A minibinder series against a Malvoideae SUMO 4-like protein

The target is small ubiquitin-related modifier 4-like from Malvoideae, and the sequence used may cover just one domain of it.

Target sequence: MVGKERVTAATQSTLISLSRVKEEDPIVVKVQGQTQANTLNYWMGRNTPLRFLMRDYCERTGAVFKYTTFHVDGLRIASTKTPHDLGMEDGDIIDANSNQSGG

The site consists mostly of loops, together with a short helical stretch. The starting design is a minibinder of 81 residues that faces it with helices 1 and 3.

Starting design: LSVADLRAMFLAQVRRAQSLPPLDRGPVVKSLMEIKRMAEAMEGSLSKKDRKSADRLMIRIGLQIDFLREQVAAARAAAAQ

The predicted pose of the binder on its target:
Amino acid sequence: MVGKERVTAATQSTLISLSRVKEEDPIVVKVQGQTQANTLNYWMGRNTPLRFLMRDYCERTGAVFKYTTFHVDGLRIASTKTPHDLGMEDGDIIDANSNQSGG
Amino acid sequence: LSVADLRAMFLAQVRRAQSLPPLDRGPVVKSLMEIKRMAEAMEGSLSKKDRKSADRLMIRIGLQIDFLREQVAAARAAAAQ
């Protein structure tokens, strides 16, 4: 009966597990939105494509995936990259920027 | 001098670049290259765990160097118009 825990992280920081993390040396990645309410922490493997983080972030925050860009150290992240590809470490920060001008 | 110290120096240089106009970011590239050389020079004396951390840091530094070089070049091209 216990389903996937729904996290209302828009009001507080929480830790979200993207997948069953059995990889050695997983990391916590913080995604910083435009407001503190849109800041989420993700527990993920170093070889997990970041599109899973990006899609989950957009779903939880109400952002539209195709209008949202993600950056690490000011560099735009392609959704196919992994933390390993970008040399990410535990506690690293991804900046999320959502453009709502689609109308 | 540790891998953690070099990572802190790297992050400080990234923040420095973000505080500068693109035309003024060339010196940050030079500083990043020096940090990368320091990481390379220490790698042979590191434990297996610390070598992995140094390798990841060198990936981050390389990406930033390439990014900043492209920003400076684009800014110089725009200024020449």

Here the target presents acidic side chains (D73, E89, D92), two leucines (L75, L86), a glycine (G87) and the basic R46. All structures and binding effects below come from a computer model, and none is measured. Each round is built on and compared with the parent, the best design up to that point.

1. F67N replaces a helix 3 phenylalanine that rests against target L75. The variant is a far poorer predicted binder, and the parent stays. The model finds no reliable pose for it. Losing a broad nonpolar contact with the leucine may be more than this particular parent can afford.

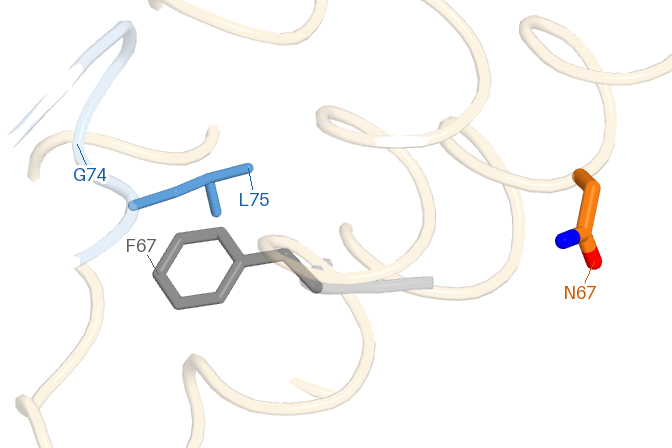
F67N is overlaid on the parent's pose, with the old side chain in gray, the new one in orange and target G74 and L75 in blue. Only one of the repeated predictions is pictured each time, with dashes for its possible hydrogen bonds; the text counts only contacts that most of the models share.

2. S47D changes a loop serine that has no steady contact with the target. The mutation is predicted to be very damaging and is dropped. The binder's placement becomes uncertain, which the contacts do not explain. Added negative charge facing an acidic site, or a disturbed loop, could be responsible.

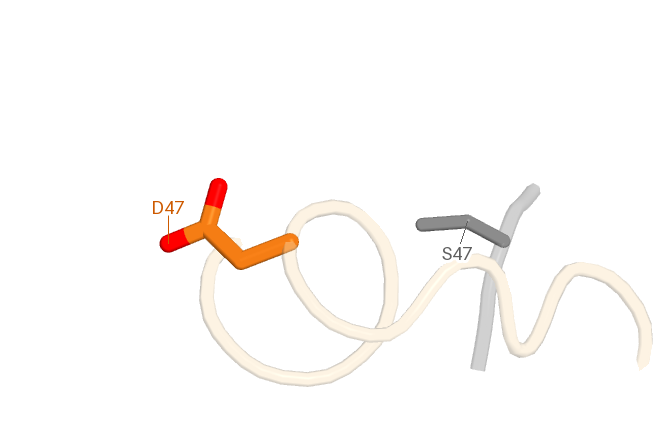
S47D is shown on the parent's pose, with no target residue near enough to draw.

3. R56Q alters a helix 3 arginine that forms a salt bridge with target E89, lies against G87 and E89, and sits near the like-charged R46. This gives a poorer predicted binder, so the arginine stays. No dependable pose emerges. Glutamine can hydrogen bond but is shorter and neutral, so the lost charge pair is a likely cause.

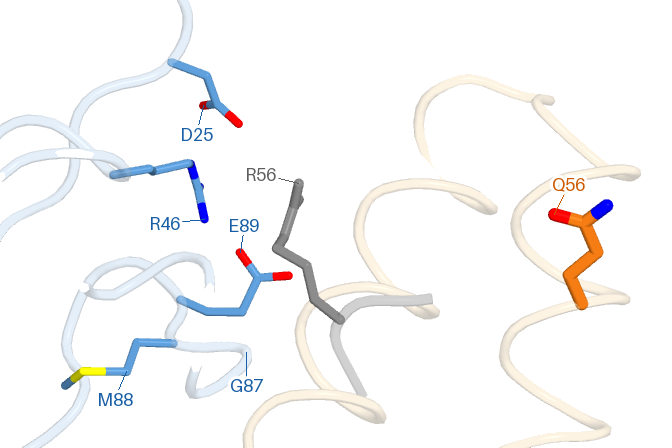
R56Q is placed on the parent's pose beside target D25, R46, G87, M88 and E89.

4. F67S puts serine in place of the ring that contacts target L75. Predicted binding is much poorer, and the variant is set aside. The model cannot place it with confidence. Serine is probably too small to cover the leucine.

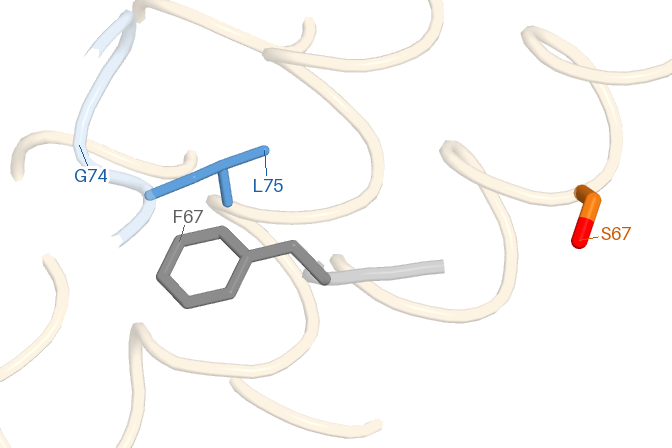
F67S is overlaid on the parent's pose near target G74 and L75.

5. R56M exchanges the arginine that meets target G87 and E89 for methionine. The change is predicted to be highly damaging and is not kept. The complex has no well-defined arrangement. Methionine is long and flexible but uncharged, which suggests that reach alone is not enough opposite E89.

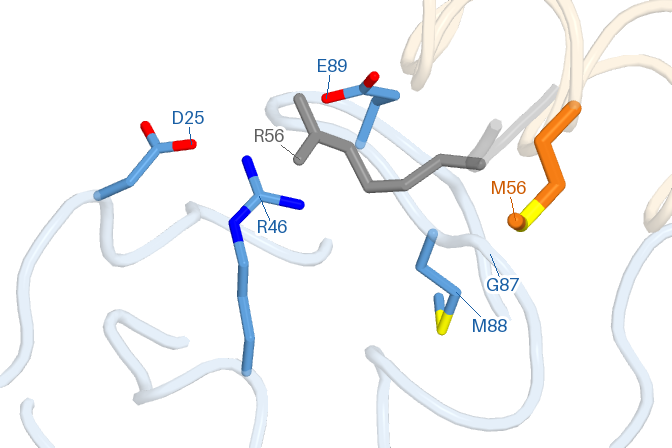
R56M appears on the parent's pose with target D25, R46, G87, M88 and E89.

6. F10K and R56W change a helix 1 ring lying against target D73 and the arginine paired with target E89. Together they make a far poorer predicted binder, and both are dropped. There is no reliable pose to inspect. Tryptophan cannot form the salt bridge and lysine lacks the flat ring, but their effects cannot be separated.

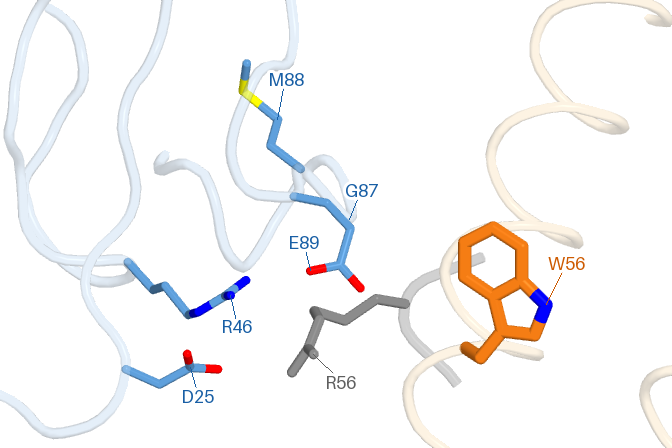
R56W is laid onto the parent's pose among target D25, R46, G87, M88 and E89.

7. R60T replaces a helix 3 arginine that forms salt bridges with target D73 and D92 and touches G87. The predicted damage is large, so the parent stands. The variant settles into no confident placement. A short, neutral threonine presumably cannot link the two acidic side chains.

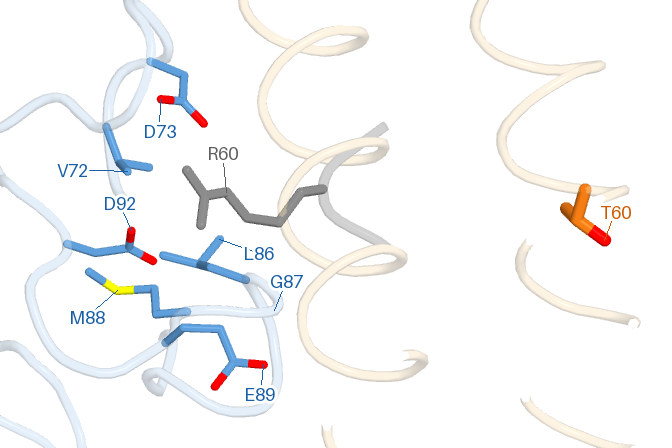
R60T is shown on the parent's pose with target residues including D73, G87 and D92.

8. E43R reverses the charge of a helix 2 residue with no steady target contact. The variant is a far better predicted binder and becomes the parent. The new arginine also stays clear of the target, while binder Q64 gains packing against target L75. Direct contacts at position 43 do not explain the gain. A more positive binder may suit the acidic site at a distance, or the helices may settle differently.

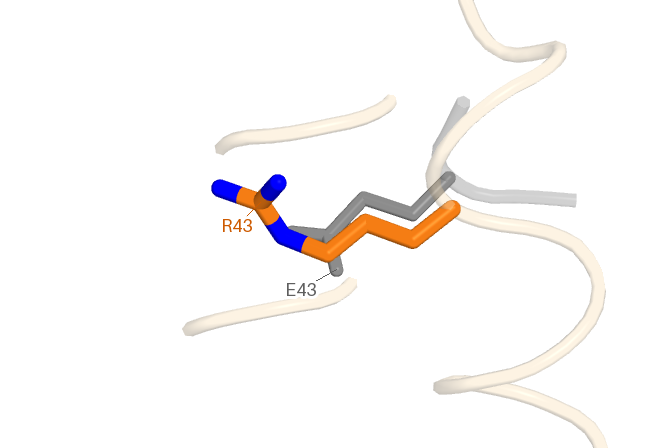
E43R is shown in close-up, with no target residue within drawing range.

9. V29I changes a helix 2 residue with no lasting target contact, and I59L changes a helix 3 residue that lies against target L86 and G87. The pair is predicted to be damaging and is discarded. Binder L59 touches G87 but not L86, and binder Q64 loses both its hydrogen bond to the target D73 backbone and its contact with L75. Leucine's different branching may shift helix 3, though V29I could also contribute.

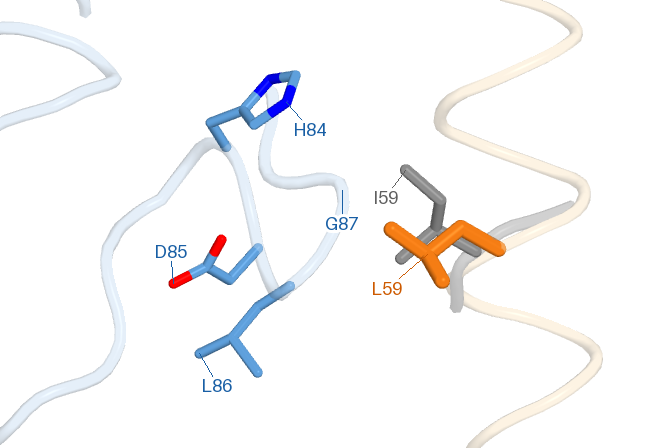
I59L is shown beside target H84, D85, L86 and G87.

10. F10Y adds a hydroxyl to the ring resting on target D73. On this parent the result is a much poorer predicted binder, and phenylalanine is retained. The modelled pose is unreliable, so the contacts offer no explanation. The hydroxyl may be hard to accommodate as this design sits on the target.

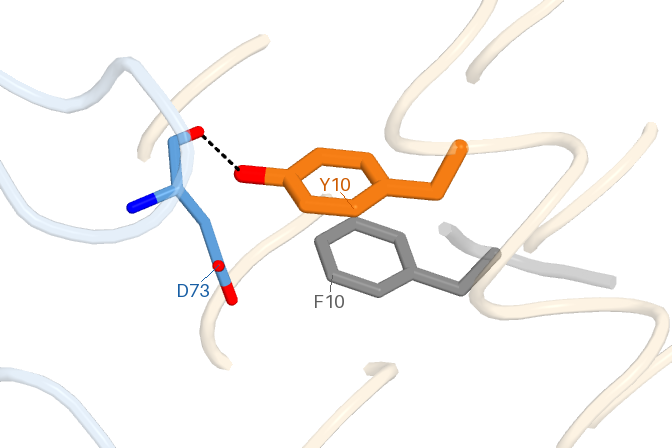
F10Y is shown next to target D73.

11. S53N and R60Y alter a helix 3 serine that grazes target E89 and the arginine bridging target D73 and D92. Predicted binding is far poorer, and neither is carried forward. The model gives no trustworthy complex. Loss of the salt bridges would agree with round 7, although the role of S53N is not isolated.

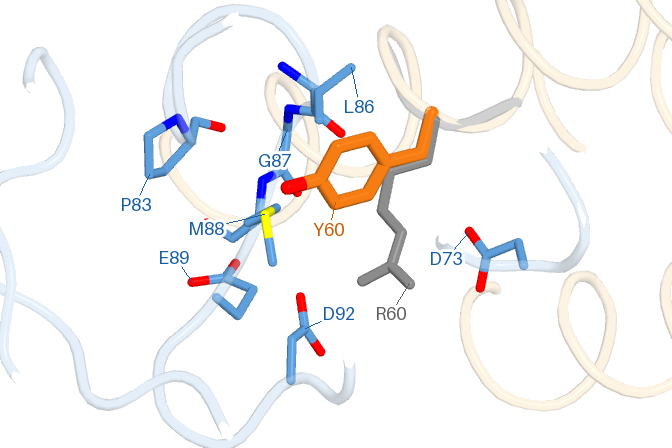
R60Y is overlaid on the parent's pose near target residues including D73, L86, E89 and D92.

12. K30E reverses a helix 2 charge that has no steady target contact, and F67N replaces the ring against target L75. The combination is predicted to be advantageous and becomes the parent, with E43R retained. Binder E30 makes no steady contact, and N67 keeps the packing against L75. F67N alone is very damaging in the round 1 prediction, so its effect appears to depend on E43R, K30E or both. An aromatic ring is evidently not required here, but the contacts do not show which mutation brings the gain.

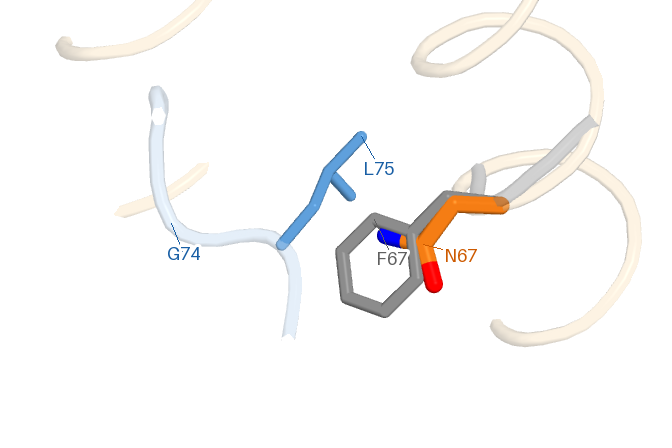
F67N is shown with target G74 and L75.

13. Q64A and N67V change two helix 3 residues touching target L75, of which Q64 also hydrogen bonds to the backbone of target D73. This variant is a far poorer predicted binder and is dropped. Its position on the target is uncertain. Alanine cannot make the side-chain hydrogen bond and valine tends to suit helices poorly, so either could be at fault.

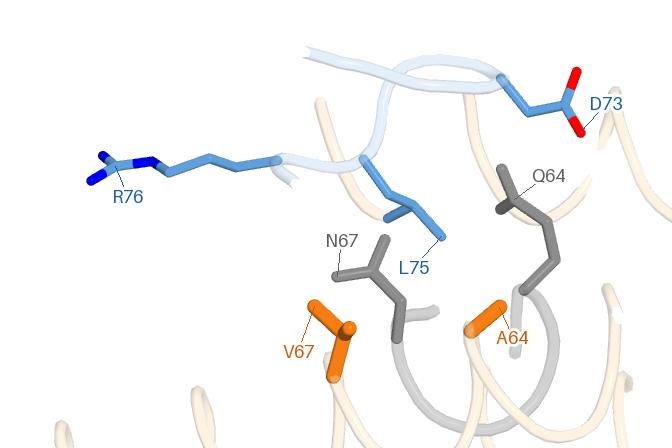
Q64A and N67V are shown near target D73, L75 and R76.

14. L11H replaces a helix 1 leucine that only brushes target D73. The mutation is predicted to be tolerated, with no clear gain, so the parent is unchanged. Histidine makes the same marginal contact. The position probably lies too near the rim for this swap to matter.

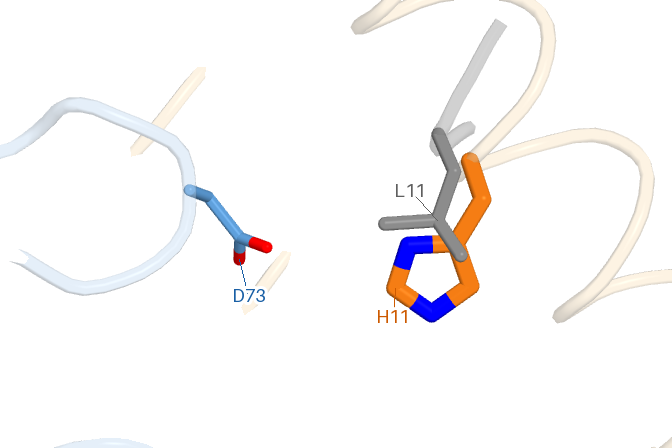
L11H is shown beside target D73.

15. R7Y and F10I both fall in helix 1, where R7 now only skims target E89 and F10 lies against target D73. The model predicts severe damage, and both are discarded. No confident arrangement is found. Removing a positive charge near acidic residues, removing the ring, or both may account for it.

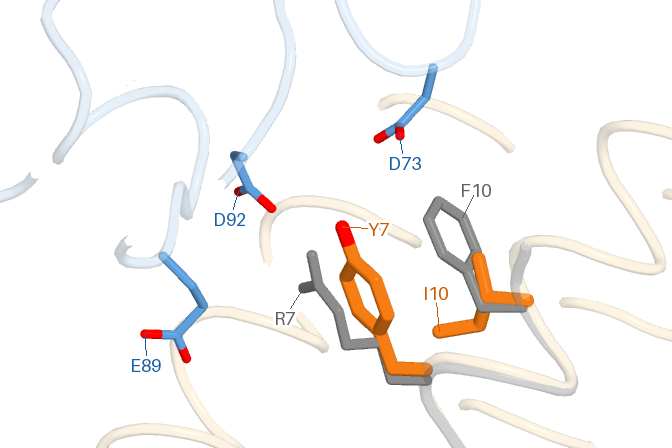
R7Y and F10I are laid onto the parent's pose with target D73, E89 and D92.

16. R56H replaces an arginine that, in this parent, forms salt bridges with target D25 and E89 and lies against R46, G87 and E89. A much poorer predicted binder results, so R56 stays. Histidine still touches G87 and E89 and hydrogen bonds to E89, but both salt bridges and the R46 contact are gone. As with glutamine and methionine, the missing feature seems to be a positive charge on a long side chain.

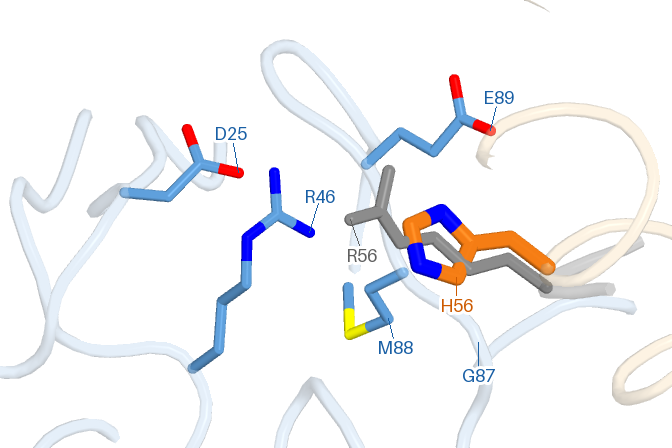
R56H is shown among target D25, R46, G87, M88 and E89.

17. F10Y changes the ring against target D73, on a parent carrying K30E, E43R and F67N. It is a better predicted binder and becomes the parent. Tyrosine keeps the packing and adds a hydrogen bond to D73. Binder R7 now lies against target E89, while binder R60 gives up its contact with target G87 and gains packing against V72 and a hydrogen bond to the L86 backbone. Only K30E and F67N distinguish this from round 10, so they may permit a fit in which the hydroxyl finds its partner.

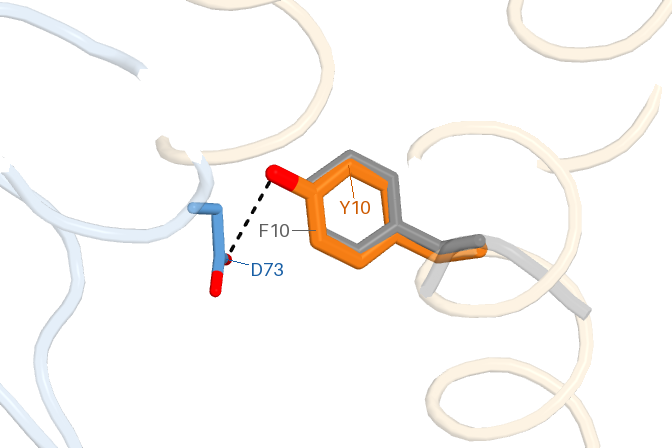
F10Y is shown with target D73.

18. R60V removes the arginine that pairs with target D73 and D92, touches V72 and hydrogen bonds to the L86 backbone. It is predicted to be very damaging and is rejected. The model no longer places the binder reliably. Valine probably lacks both the charge and the reach that this polar spot calls for.

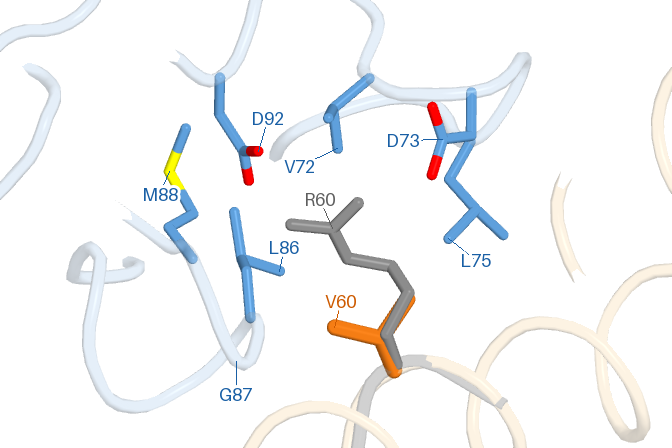
R60V is placed on the parent's pose near target residues including V72, D73, L86 and D92.

19. E34N neutralizes a helix 2 glutamate that has no steady target contact. The change is predicted to be roughly neutral, and the parent is kept. Asparagine likewise stays off the target, and binder V14 loses its contact with target D73. That contact may contribute little, and removing a negative charge is not enough to improve the prediction here.

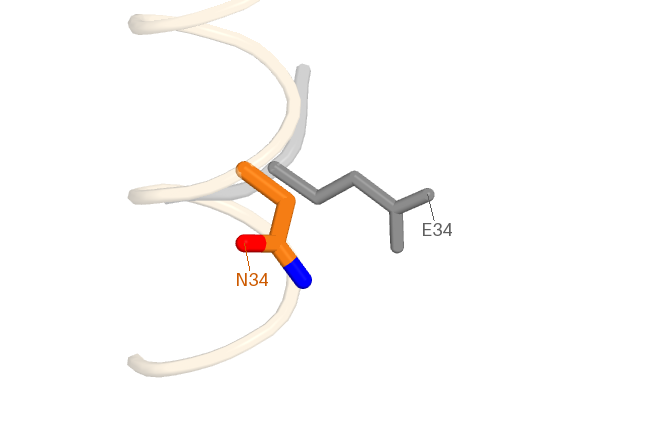
E34N is shown in close-up, with no target residue close enough to include.

The best design is the one from round 17, carrying F10Y, K30E, E43R and F67N. It is a far better predicted binder than the start, and its interface is modelled with confidence.

Final design: LSVADLRAMYLAQVRRAQSLPPLDRGPVVESLMEIKRMAEAMRGSLSKKDRKSADRLMIRIGLQIDNLREQVAAARAAAAQ

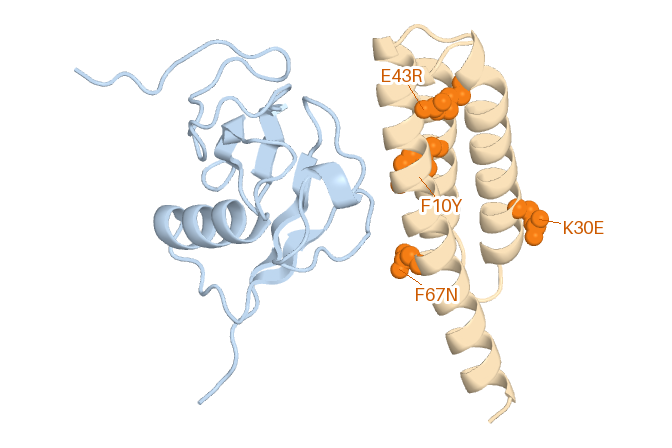
The final complex is shown with the target in pale blue, the binder in pale orange and side chains that differ from the start as orange spheres.

Against this target, the predictions favor long, positively charged side chains facing the acidic loops. Binder R56 pairs with target D25 and E89, and binder R60 with target D73 and D92. Every variant replacing either arginine is a poorer predicted binder, even when histidine at 56 preserves some packing and a hydrogen bond. In the final model, binder R7 adds a salt bridge and S53 a hydrogen bond to target E89, though neither is tested alone.

Around these charges, the favored design covers target L75, L86 and G87 with the nonpolar binder residues I59 and L63. Binder Q64 hydrogen bonds to the target D73 backbone and joins N67 against L75, while binder Y10 offers D73 both a ring and a hydroxyl, with V14 alongside. Tyrosine at 10 and asparagine at 67 are favored only in a suitable background.

The predictions argue against neutral replacements at binder positions 56 and 60 and, on the starting design, against serine at 67 or aspartate at 47. Paired mutations also suggest caution in disturbing I59, Q64 or the ring at 10. Positions outside the interface, such as 43, can matter greatly, but added positive charge is no general rule, and a mutation is worth retesting once the parent has changed.